# Designing a minibinder for a primase C-terminal 2 domain-containing protein

The target is a primase C-terminal 2 domain-containing protein.

Target sequence: MANTLIDCRFDALRGLGYTGTVNDMLYAYWLAQGGTGGTLNDRWFSALGVLGQTENTLSDRWFEYLGSLGYVGRVNDRELEYWCGILNATPWNDGEGWNDPDPWND

Starting binder: NLSLNSSSNSLSEEDRLDLADAIDNIILSARRLGIPEYEATIKQLEEVKKNPSKKSILIVKSLAKQLPGMDQYKYLIDYVFKRAQ

Predicted structure:
């Protein structure tokens, strides 16, 4: 099924073990990346700094960070690949925890 | 390029697409909450999406503030706003 950015991000964060609202999960996610600050956006901004970005705005840091990971295109396209990539690499903790048959081999 | 081109109310195609993507993300997130009190704001966002302009960016910011948990989308709106200047 095609996934939206919202679905991929939510499911990726749940798969990493976060809980709560999307903002709660993002707040915890960016803390885990080394971010500091009292708001989500401050924590996100500082986390991107820990990850090596020096731009003066959150949006520029995010765009360039996603580019540094090899993603191309507009920011929404890059972010979709980012979160869907995490989702596809993360086993579901509520699911089996067991390797399902690879759909590739079906 | 001259500031006259950048002072028009029209957005470049890239900016229109990025703003439309931001609006879509906000609408989808808000509808996922299932709170009927937000439907009027969602409908206003749908109207803005139909023909976005430079003025629409500020309208989207104002409407998004009425919805809970939209801080994660502020960066997209600010990104488009910065580029459209």
């Amino acid at each position: 099924m095609a996934n939206t950015l919202i679905d991929c991000r939510f499911d990726a964060l749940r798969g990493l073990g976060y809980t709560g609202t999307v903002n709660d999960m993002l707040y915890a996610y960016w803390l885990a990346q080394g971010g500091t600050g009292g708001t989500l956006n401050d924590r996100w901004f500082s986390a991107l700094g820990v990850l090596g970005q020096t731009e003066n705005t959150l949006s520029d840091r995010w765009f360039e960070y996603l580019g540094s990971l090899g993603y191309v295109g507009r920011v929404n396209d890059r972010e979709l690949e980012y979160w869907c990539g995490i989702l596809n690499a993360t086993p579901w903790n509520d699911g089996e925890g067991w390797n399902d048959p690879d759909p590739w081999n079906d | 390029n001259l500031s006259l081109n950048s002072s028009s109310n029209s957005l470049s195609e890239e900016d229109r697409l990025d703003l439309a993507d931001a609006i879509d993300n906000i609408i989808l997130s808000a509808r996922r909450l299932g709170i009927p009190e937000y439907e009027a704001t969602i409908k206003q966002l749908e109207e803005v999406k139909k023909n976005p302009s430079k003025k629409s960016i500020l309208i989207v910011k104002s409407l998004a503030k009425q919805l809970p948990g939209m801080d994660q989308y502020k960066y997209l709106i600010d990104y488009v706003f910065k580029r459209a200047q």

All structures here are computed, and each mutation's effect is inferred from how a prediction model rates the interface, with nothing measured.

## The binder's second and fifth helices

Round 1 pairs p.Leu17Glu in the binder's helix 2 with p.Asp71Thr in helix 5. The starting design has no reliable placement on the target, so neither old residue has contacts to assign. The pair is predicted to diminish binding. The variant is also unsettled, leaving no structural explanation.

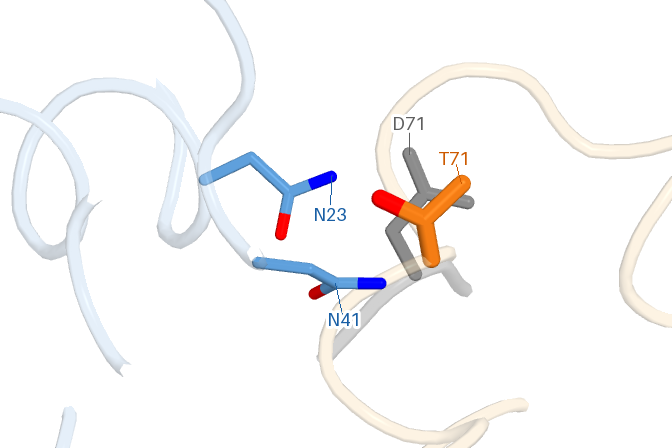
The binder's p.Asp71Thr near target Asn23 and Asn41, with the old side chain gray, the new one orange and target residues blue. Throughout, dashed lines are the polar contacts of just the one model drawn; a bond that most other predictions lack is treated as absent in the text.

Round 2 reverses a charge in helix 2 with p.Asp18Arg, where the aspartate has no established partner. The modelled interaction gets weaker, and there is still no trustworthy pose to say why.

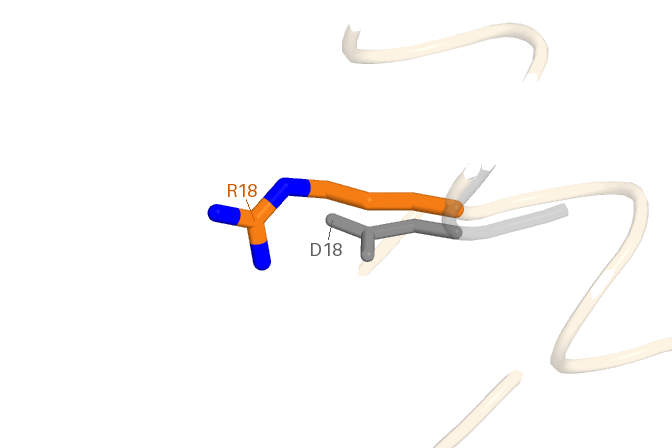
The binder's p.Asp18Arg, with the old binder laid onto the new pose and no target residue close enough to draw.

Round 3 combines p.Leu17Ala and p.Tyr75Phe, again at positions without defined contacts. This variant is inferior by the score. Its placement stays uncertain, so the shorter side chain and the missing hydroxyl cannot be judged separately.

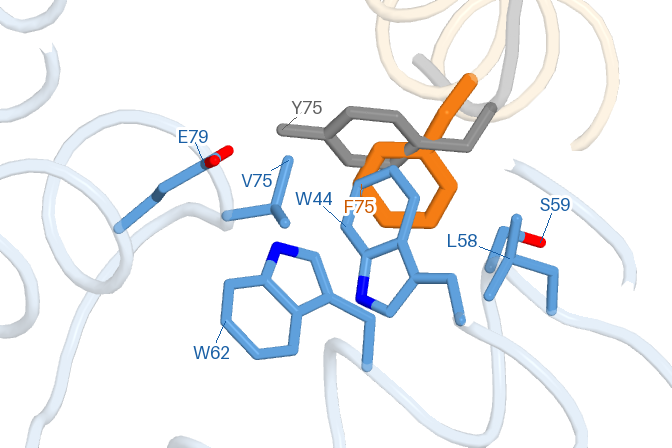
The binder's p.Tyr75Phe with target Trp44, Leu58, Ser59, Trp62, Val75 and Glu79.

Round 4 makes p.Leu76Gln in helix 5, replacing a leucine with no known partner. The mutation is predicted to boost binding greatly, and this design becomes the incumbent. A defined complex emerges, with binder Gln76 hydrogen-bonded to target Asn76. An amide can donate and accept hydrogen bonds where leucine can do neither, which probably helps fix the helix against this polar spot.

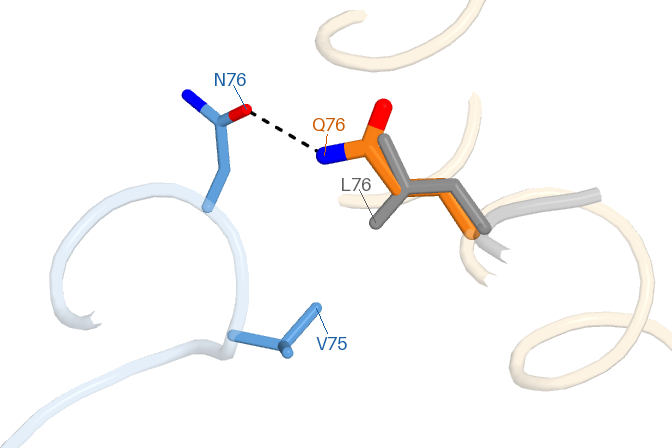
The binder's p.Leu76Gln beside target Val75 and Asn76.

## Along the target's Ile6, Arg74 and Asn76

Round 5 introduces p.Asn25Tyr and p.Ser29Gln in helix 2. Binder Asn25 hydrogen-bonds to target Asn76, while Ser29 only grazes target Ile6. The pair is expected to reduce affinity sharply, and the model no longer places the binder reliably. Replacing a small hydrogen-bonding amide with a bulky ring is a plausible cause, though Gln29 may contribute.

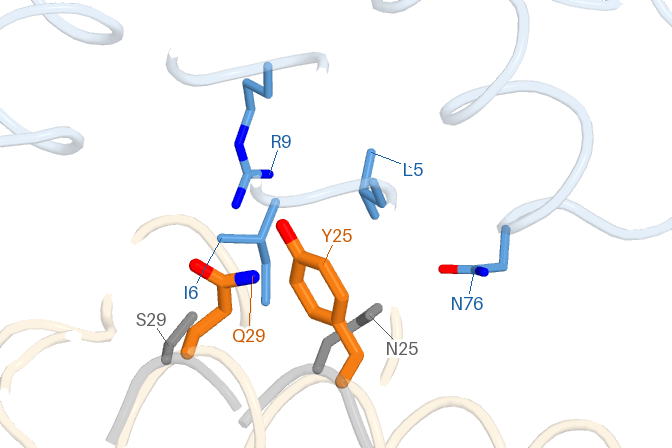
The binder's p.Asn25Tyr and p.Ser29Gln, laid onto the earlier pose near target Leu5, Ile6, Arg9 and Asn76.

Round 6 tries p.Glu14Arg with p.Asp21Glu. Binder Glu14 rests against target Arg74, and Asp21 forms a salt bridge with that arginine while touching target Asn76. The modelled interaction gets much weaker, and the defined pose dissolves. Either a new positive charge near the arginine or a displaced carboxylate could be responsible.

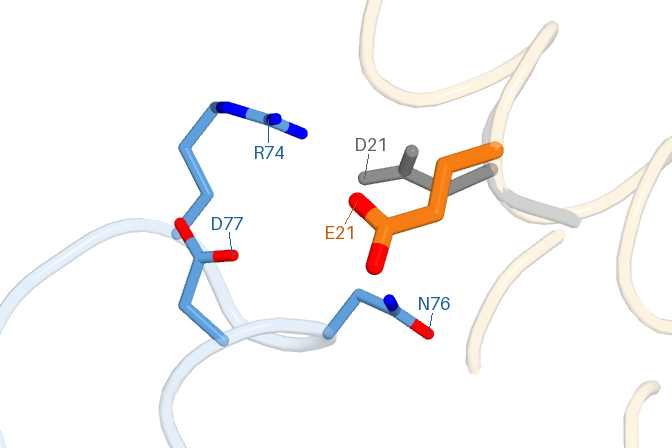
The binder's p.Asp21Glu, laid onto the earlier pose with target Arg74, Asn76 and Asp77.

In round 7, p.Asp21Glu comes with p.Arg32Lys. Both sites carry salt bridges, binder Asp21 to target Arg74 and binder Arg32 to target Asp7. The result is far inferior by the score, with no dependable pose. Both charges are conserved, which suggests that reach or shape matters at one site at least.

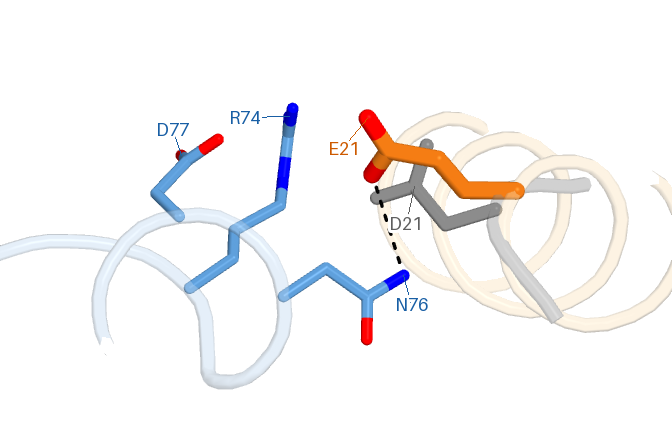
The binder's p.Asp21Glu near target Arg74, Asn76 and Asp77.

Round 8 joins p.Leu28Thr in helix 2 to p.Tyr79Phe in helix 5. Binder Leu28 lies against target Thr4 and Ile6, and Tyr79 against target Ser59, Phe63 and Val75. The pair is expected to enhance affinity, and it joins Gln76 in the new incumbent. Thr28 retains only the Ile6 contact, Phe79 keeps all the tyrosine's partners, and binder Tyr73 leaves Ile6. A ring without a hydroxyl may suit this largely nonpolar patch, but the contacts do not explain the gain or assign it to either mutation.

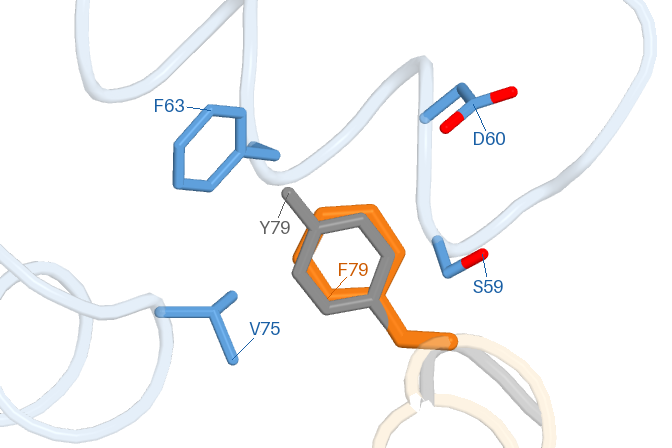
The binder's p.Tyr79Phe with target Ser59, Asp60, Phe63 and Val75.

## Around the target's Asn23, Asn41 and Arg74

Round 9 combines p.Glu14Arg and p.Lys74Gly. Binder Glu14 contacts target Arg74, whereas binder Lys74 just brushes target Asn41. Together they are predicted to diminish binding greatly. Arg14 still touches the target's Arg74 but sits near the like charge of its Arg78, and Gly74 makes no lasting contact. Binder Asp71 also loses its backbone hydrogen bond to target Asn41. Charge repulsion and a helix loosened by glycine are both plausible causes.

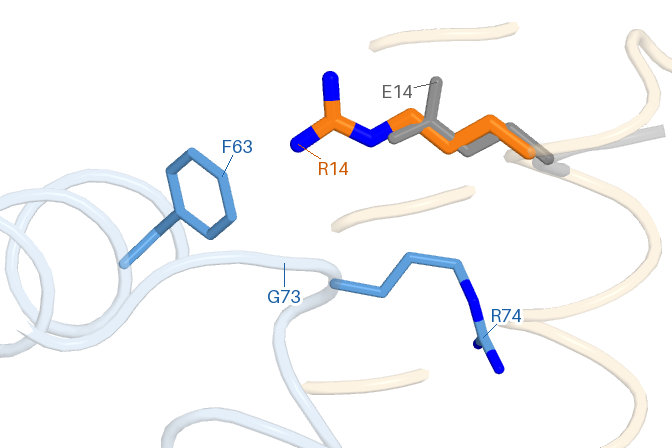
The binder's p.Glu14Arg near target Phe63, Gly73 and Arg74.

Round 10 makes p.Gln72Asp, where the binder's glutamine hydrogen-bonds to target Asn23 and leans on Leu26. Expected affinity falls steeply. Asp72 still touches both and now bonds to the Asn23 backbone, but binder Asp71 loses its bond to target Asn41, and binder Tyr75 comes away from target Leu58 and Ser59. The shorter side chain seems to keep its partners by shifting helix 5 at its neighbours' expense.

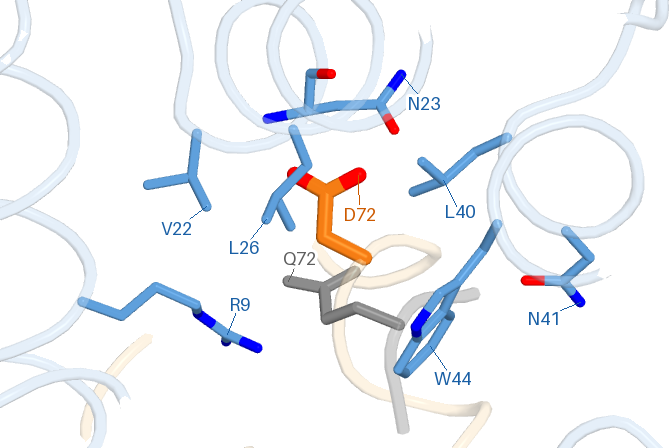
The binder's p.Gln72Asp among target Arg9, Asn23, Leu26 and Asn41.

Round 11 brings together p.Asp18Trp and p.Gln76Leu. Binder Asp18 forms a salt bridge with target Arg74, and Gln76 bonds to target Asn76. The modelled interaction becomes far weaker and the placement uncertain. Neither replacement can reproduce the old polar contact. The returning leucine is suspect given round 4, though tryptophan's share is unknown.

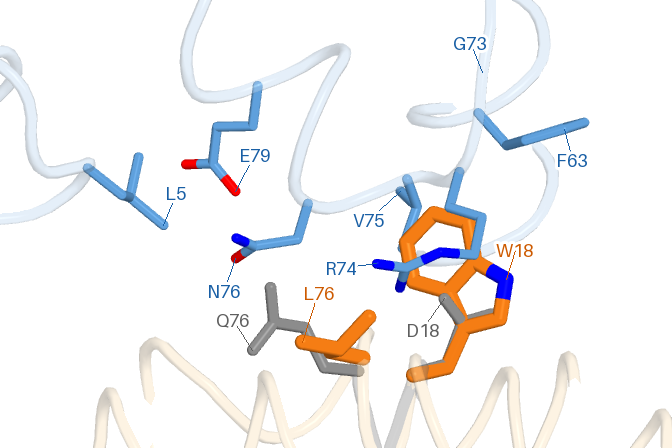
The binder's p.Asp18Trp and p.Gln76Leu, laid onto the earlier pose near target Arg74, Val75 and Asn76.

## The target's aromatic surface and its borders

Round 12 tests p.Leu17Glu with p.Phe79Tyr. Binder Leu17 meets target Arg74 through packing and a backbone hydrogen bond, while Phe79 covers target Ser59, Phe63 and Val75. The combination is far inferior by the score and has no settled pose. Tyr79 was compatible with a defined complex in round 4, so suspicion leans toward Glu17, although it is not tested alone.

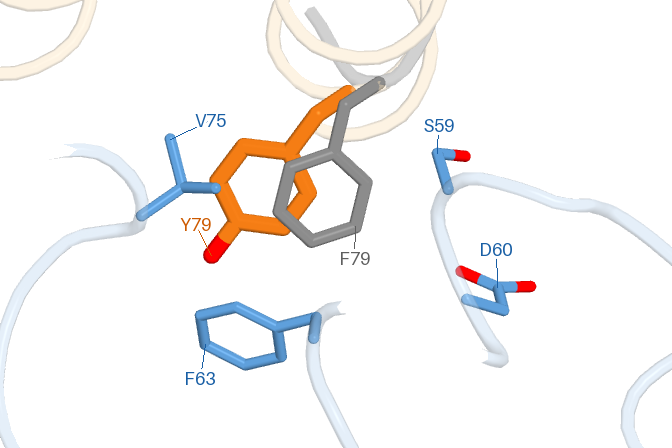
The binder's p.Phe79Tyr beside target Ser59, Asp60, Phe63 and Val75.

Round 13 makes p.Tyr75Ser. The binder's tyrosine nestles among target Trp44, Leu58, Ser59, Trp62 and Val75 and hydrogen-bonds to target Glu79. The mutation is predicted to diminish binding severely, and the binder loses its defined position. Serine keeps a hydroxyl but presumably can neither fill this hydrophobic pocket nor reach the glutamate.

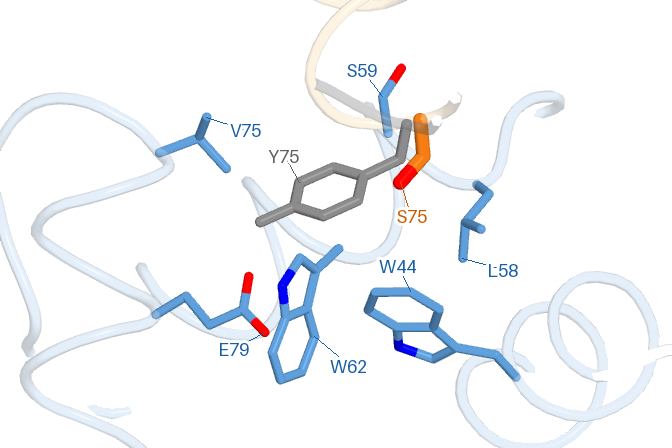
The binder's p.Tyr75Ser, laid onto the earlier pose among target Trp44, Leu58, Ser59, Trp62, Val75 and Glu79.

Round 14 takes p.Asp21Glu alone. Binder Asp21 pairs with target Arg74, touches Asn76 and lies near the like charge of target Asp77. The modelled interaction weakens drastically, again without a reliable pose. One extra methylene is enough, probably because the carboxylate must fit closely between attractive and repulsive neighbours. This could also account for rounds 6 and 7, so those say little about Arg14 or Lys32.

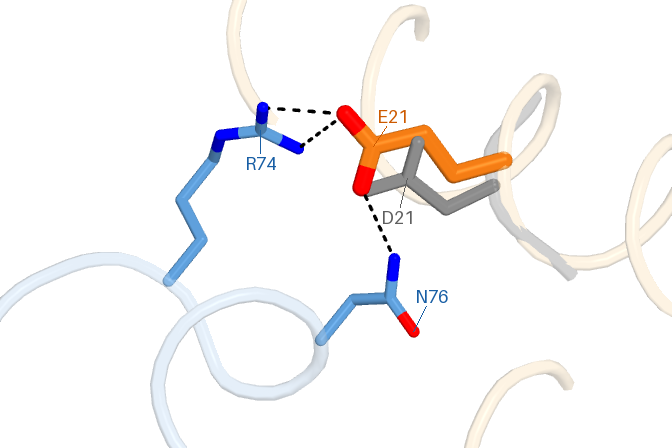
The binder's p.Asp21Glu beside target Arg74 and Asn76.

In round 15, p.Phe79Glu replaces the binder ring that lies on target Ser59, Phe63 and Val75. It is expected to reduce affinity greatly. The new glutamate loses that packing and sits near target Asp60, so the likely cost is both an uncovered nonpolar patch and repulsion between acids.

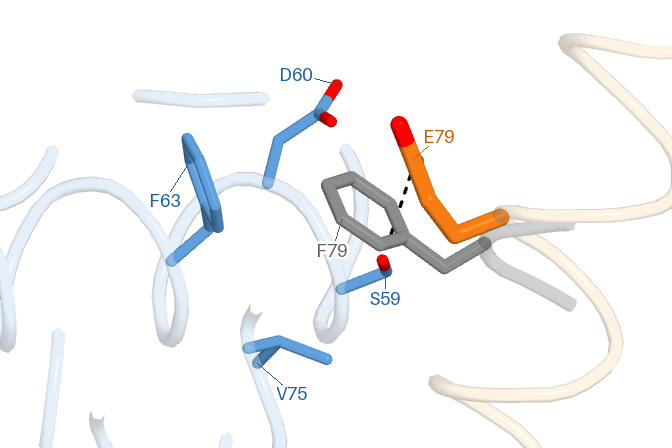
The binder's p.Phe79Glu with target Ser59, Asp60, Phe63 and Val75.

Round 16 makes p.Leu17Phe, at the binder residue that lies against target Arg74 and shares a backbone hydrogen bond with it. By the score, the variant is much inferior. Phe17 still touches the arginine, but the hydrogen bond disappears, and binder Gln72 and Tyr73 lose their packing on target Leu26 and Arg9, respectively. The larger ring may nudge the whole binder out of position.

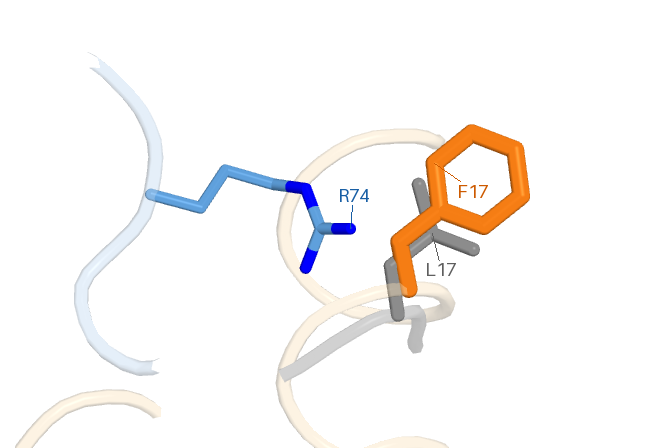
The binder's p.Leu17Phe against target Arg74.

## The target's Asp60, Asn23 and Asp7

Round 17 introduces p.Lys82Tyr in helix 5, where the binder's lysine forms a salt bridge with target Asp60. The change is predicted to diminish binding. Tyr82 finds no persistent partner, so the lost charge pair is the simplest explanation.

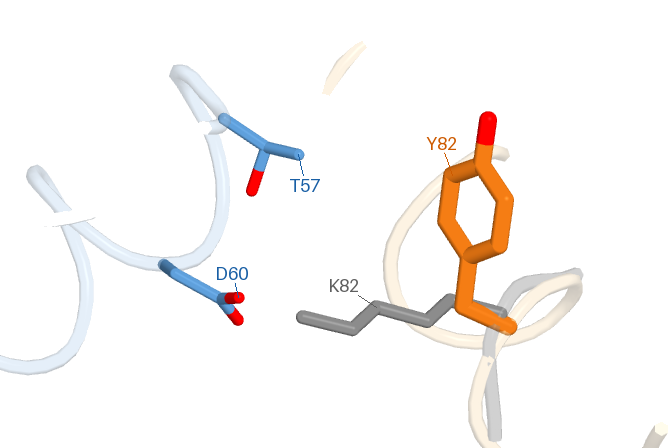
The binder's p.Lys82Tyr near target Thr57 and Asp60.

Round 18 couples p.Gln72Asn with p.Phe79Ile. Binder Gln72 engages target Asn23 and Leu26, and Phe79 contacts target Ser59, Phe63 and Val75. The modelled interaction gets much weaker. Asn72 keeps a hydrogen bond to Asn23 but misses Leu26, and Ile79 misses Phe63. Binder Asp71 and Tyr75 lose the same contacts as in round 10, hinting that length matters at position 72 regardless of charge, though the isoleucine may share the blame.

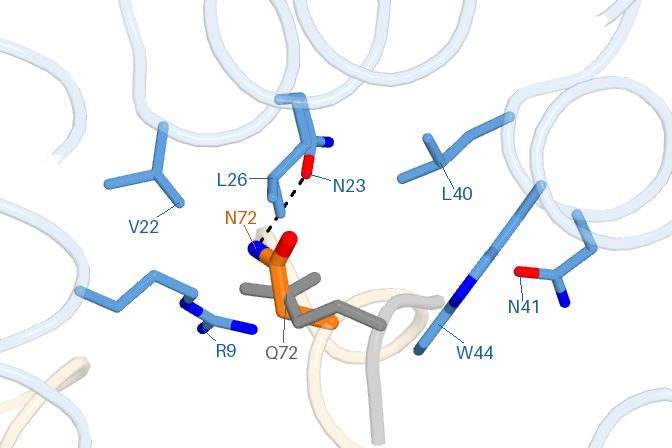
The binder's p.Gln72Asn among target Arg9, Asn23, Leu26 and Asn41.

Round 19 makes p.Arg32Ile in helix 2, where the binder's arginine pairs with target Asp7. This is expected to reduce affinity sharply. Ile32 only skims target Ile6, apparently a poor substitute for the salt bridge.

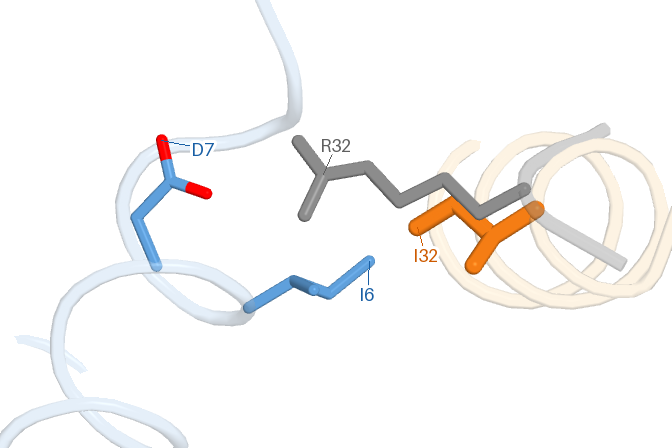
The binder's p.Arg32Ile near target Ile6 and Asp7.

## What the target wants

The best design is the round 8 incumbent, carrying p.Leu28Thr, p.Gln76's hydrogen-bonding amide from p.Leu76Gln, and p.Tyr79Phe. Its interface is confidently modelled, and it is predicted to bind far better than the start.

Final binder: NLSLNSSSNSLSEEDRLDLADAIDNIITSARRLGIPEYEATIKQLEEVKKNPSKKSILIVKSLAKQLPGMDQYKYQIDFVFKRAQ

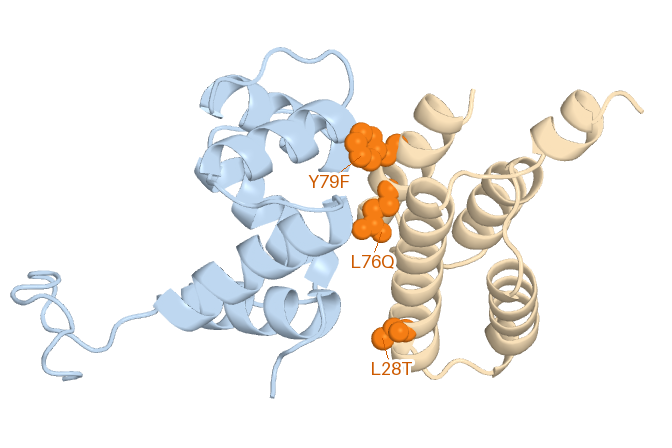
The final complex, with the target pale blue, the binder pale orange and side chains that differ from the start as orange spheres.

On the binder's helix 5, the predictions favor Tyr75 filling the target's pocket by Trp44 and Trp62, and an aromatic ring at 79 against target Phe63. Polar contacts flank these rings: Gln76 to target Asn76, a full-length Gln72 to target Asn23 and Leu26, and a positive Lys82 to target Asp60.

On helix 2, they favor Leu17 and the acids Glu14, Asp18 and Asp21 around target Arg74, with the evidence for a short acid clearest at 21. Asn25 supplies another amide for target Asn76, Thr28 rests on target Ile6, and Arg32 pairs with target Asp7.

The predictions argue against leucine at binder position 76, a small residue at 75, an acid at 79, a shorter side chain at 72, a bulky ring at 17, and losing the positive charge at 32 or 82. Even lengthening Asp21 to glutamate is disfavored, so this target appears to need side chains of the right reach as well as the right charge.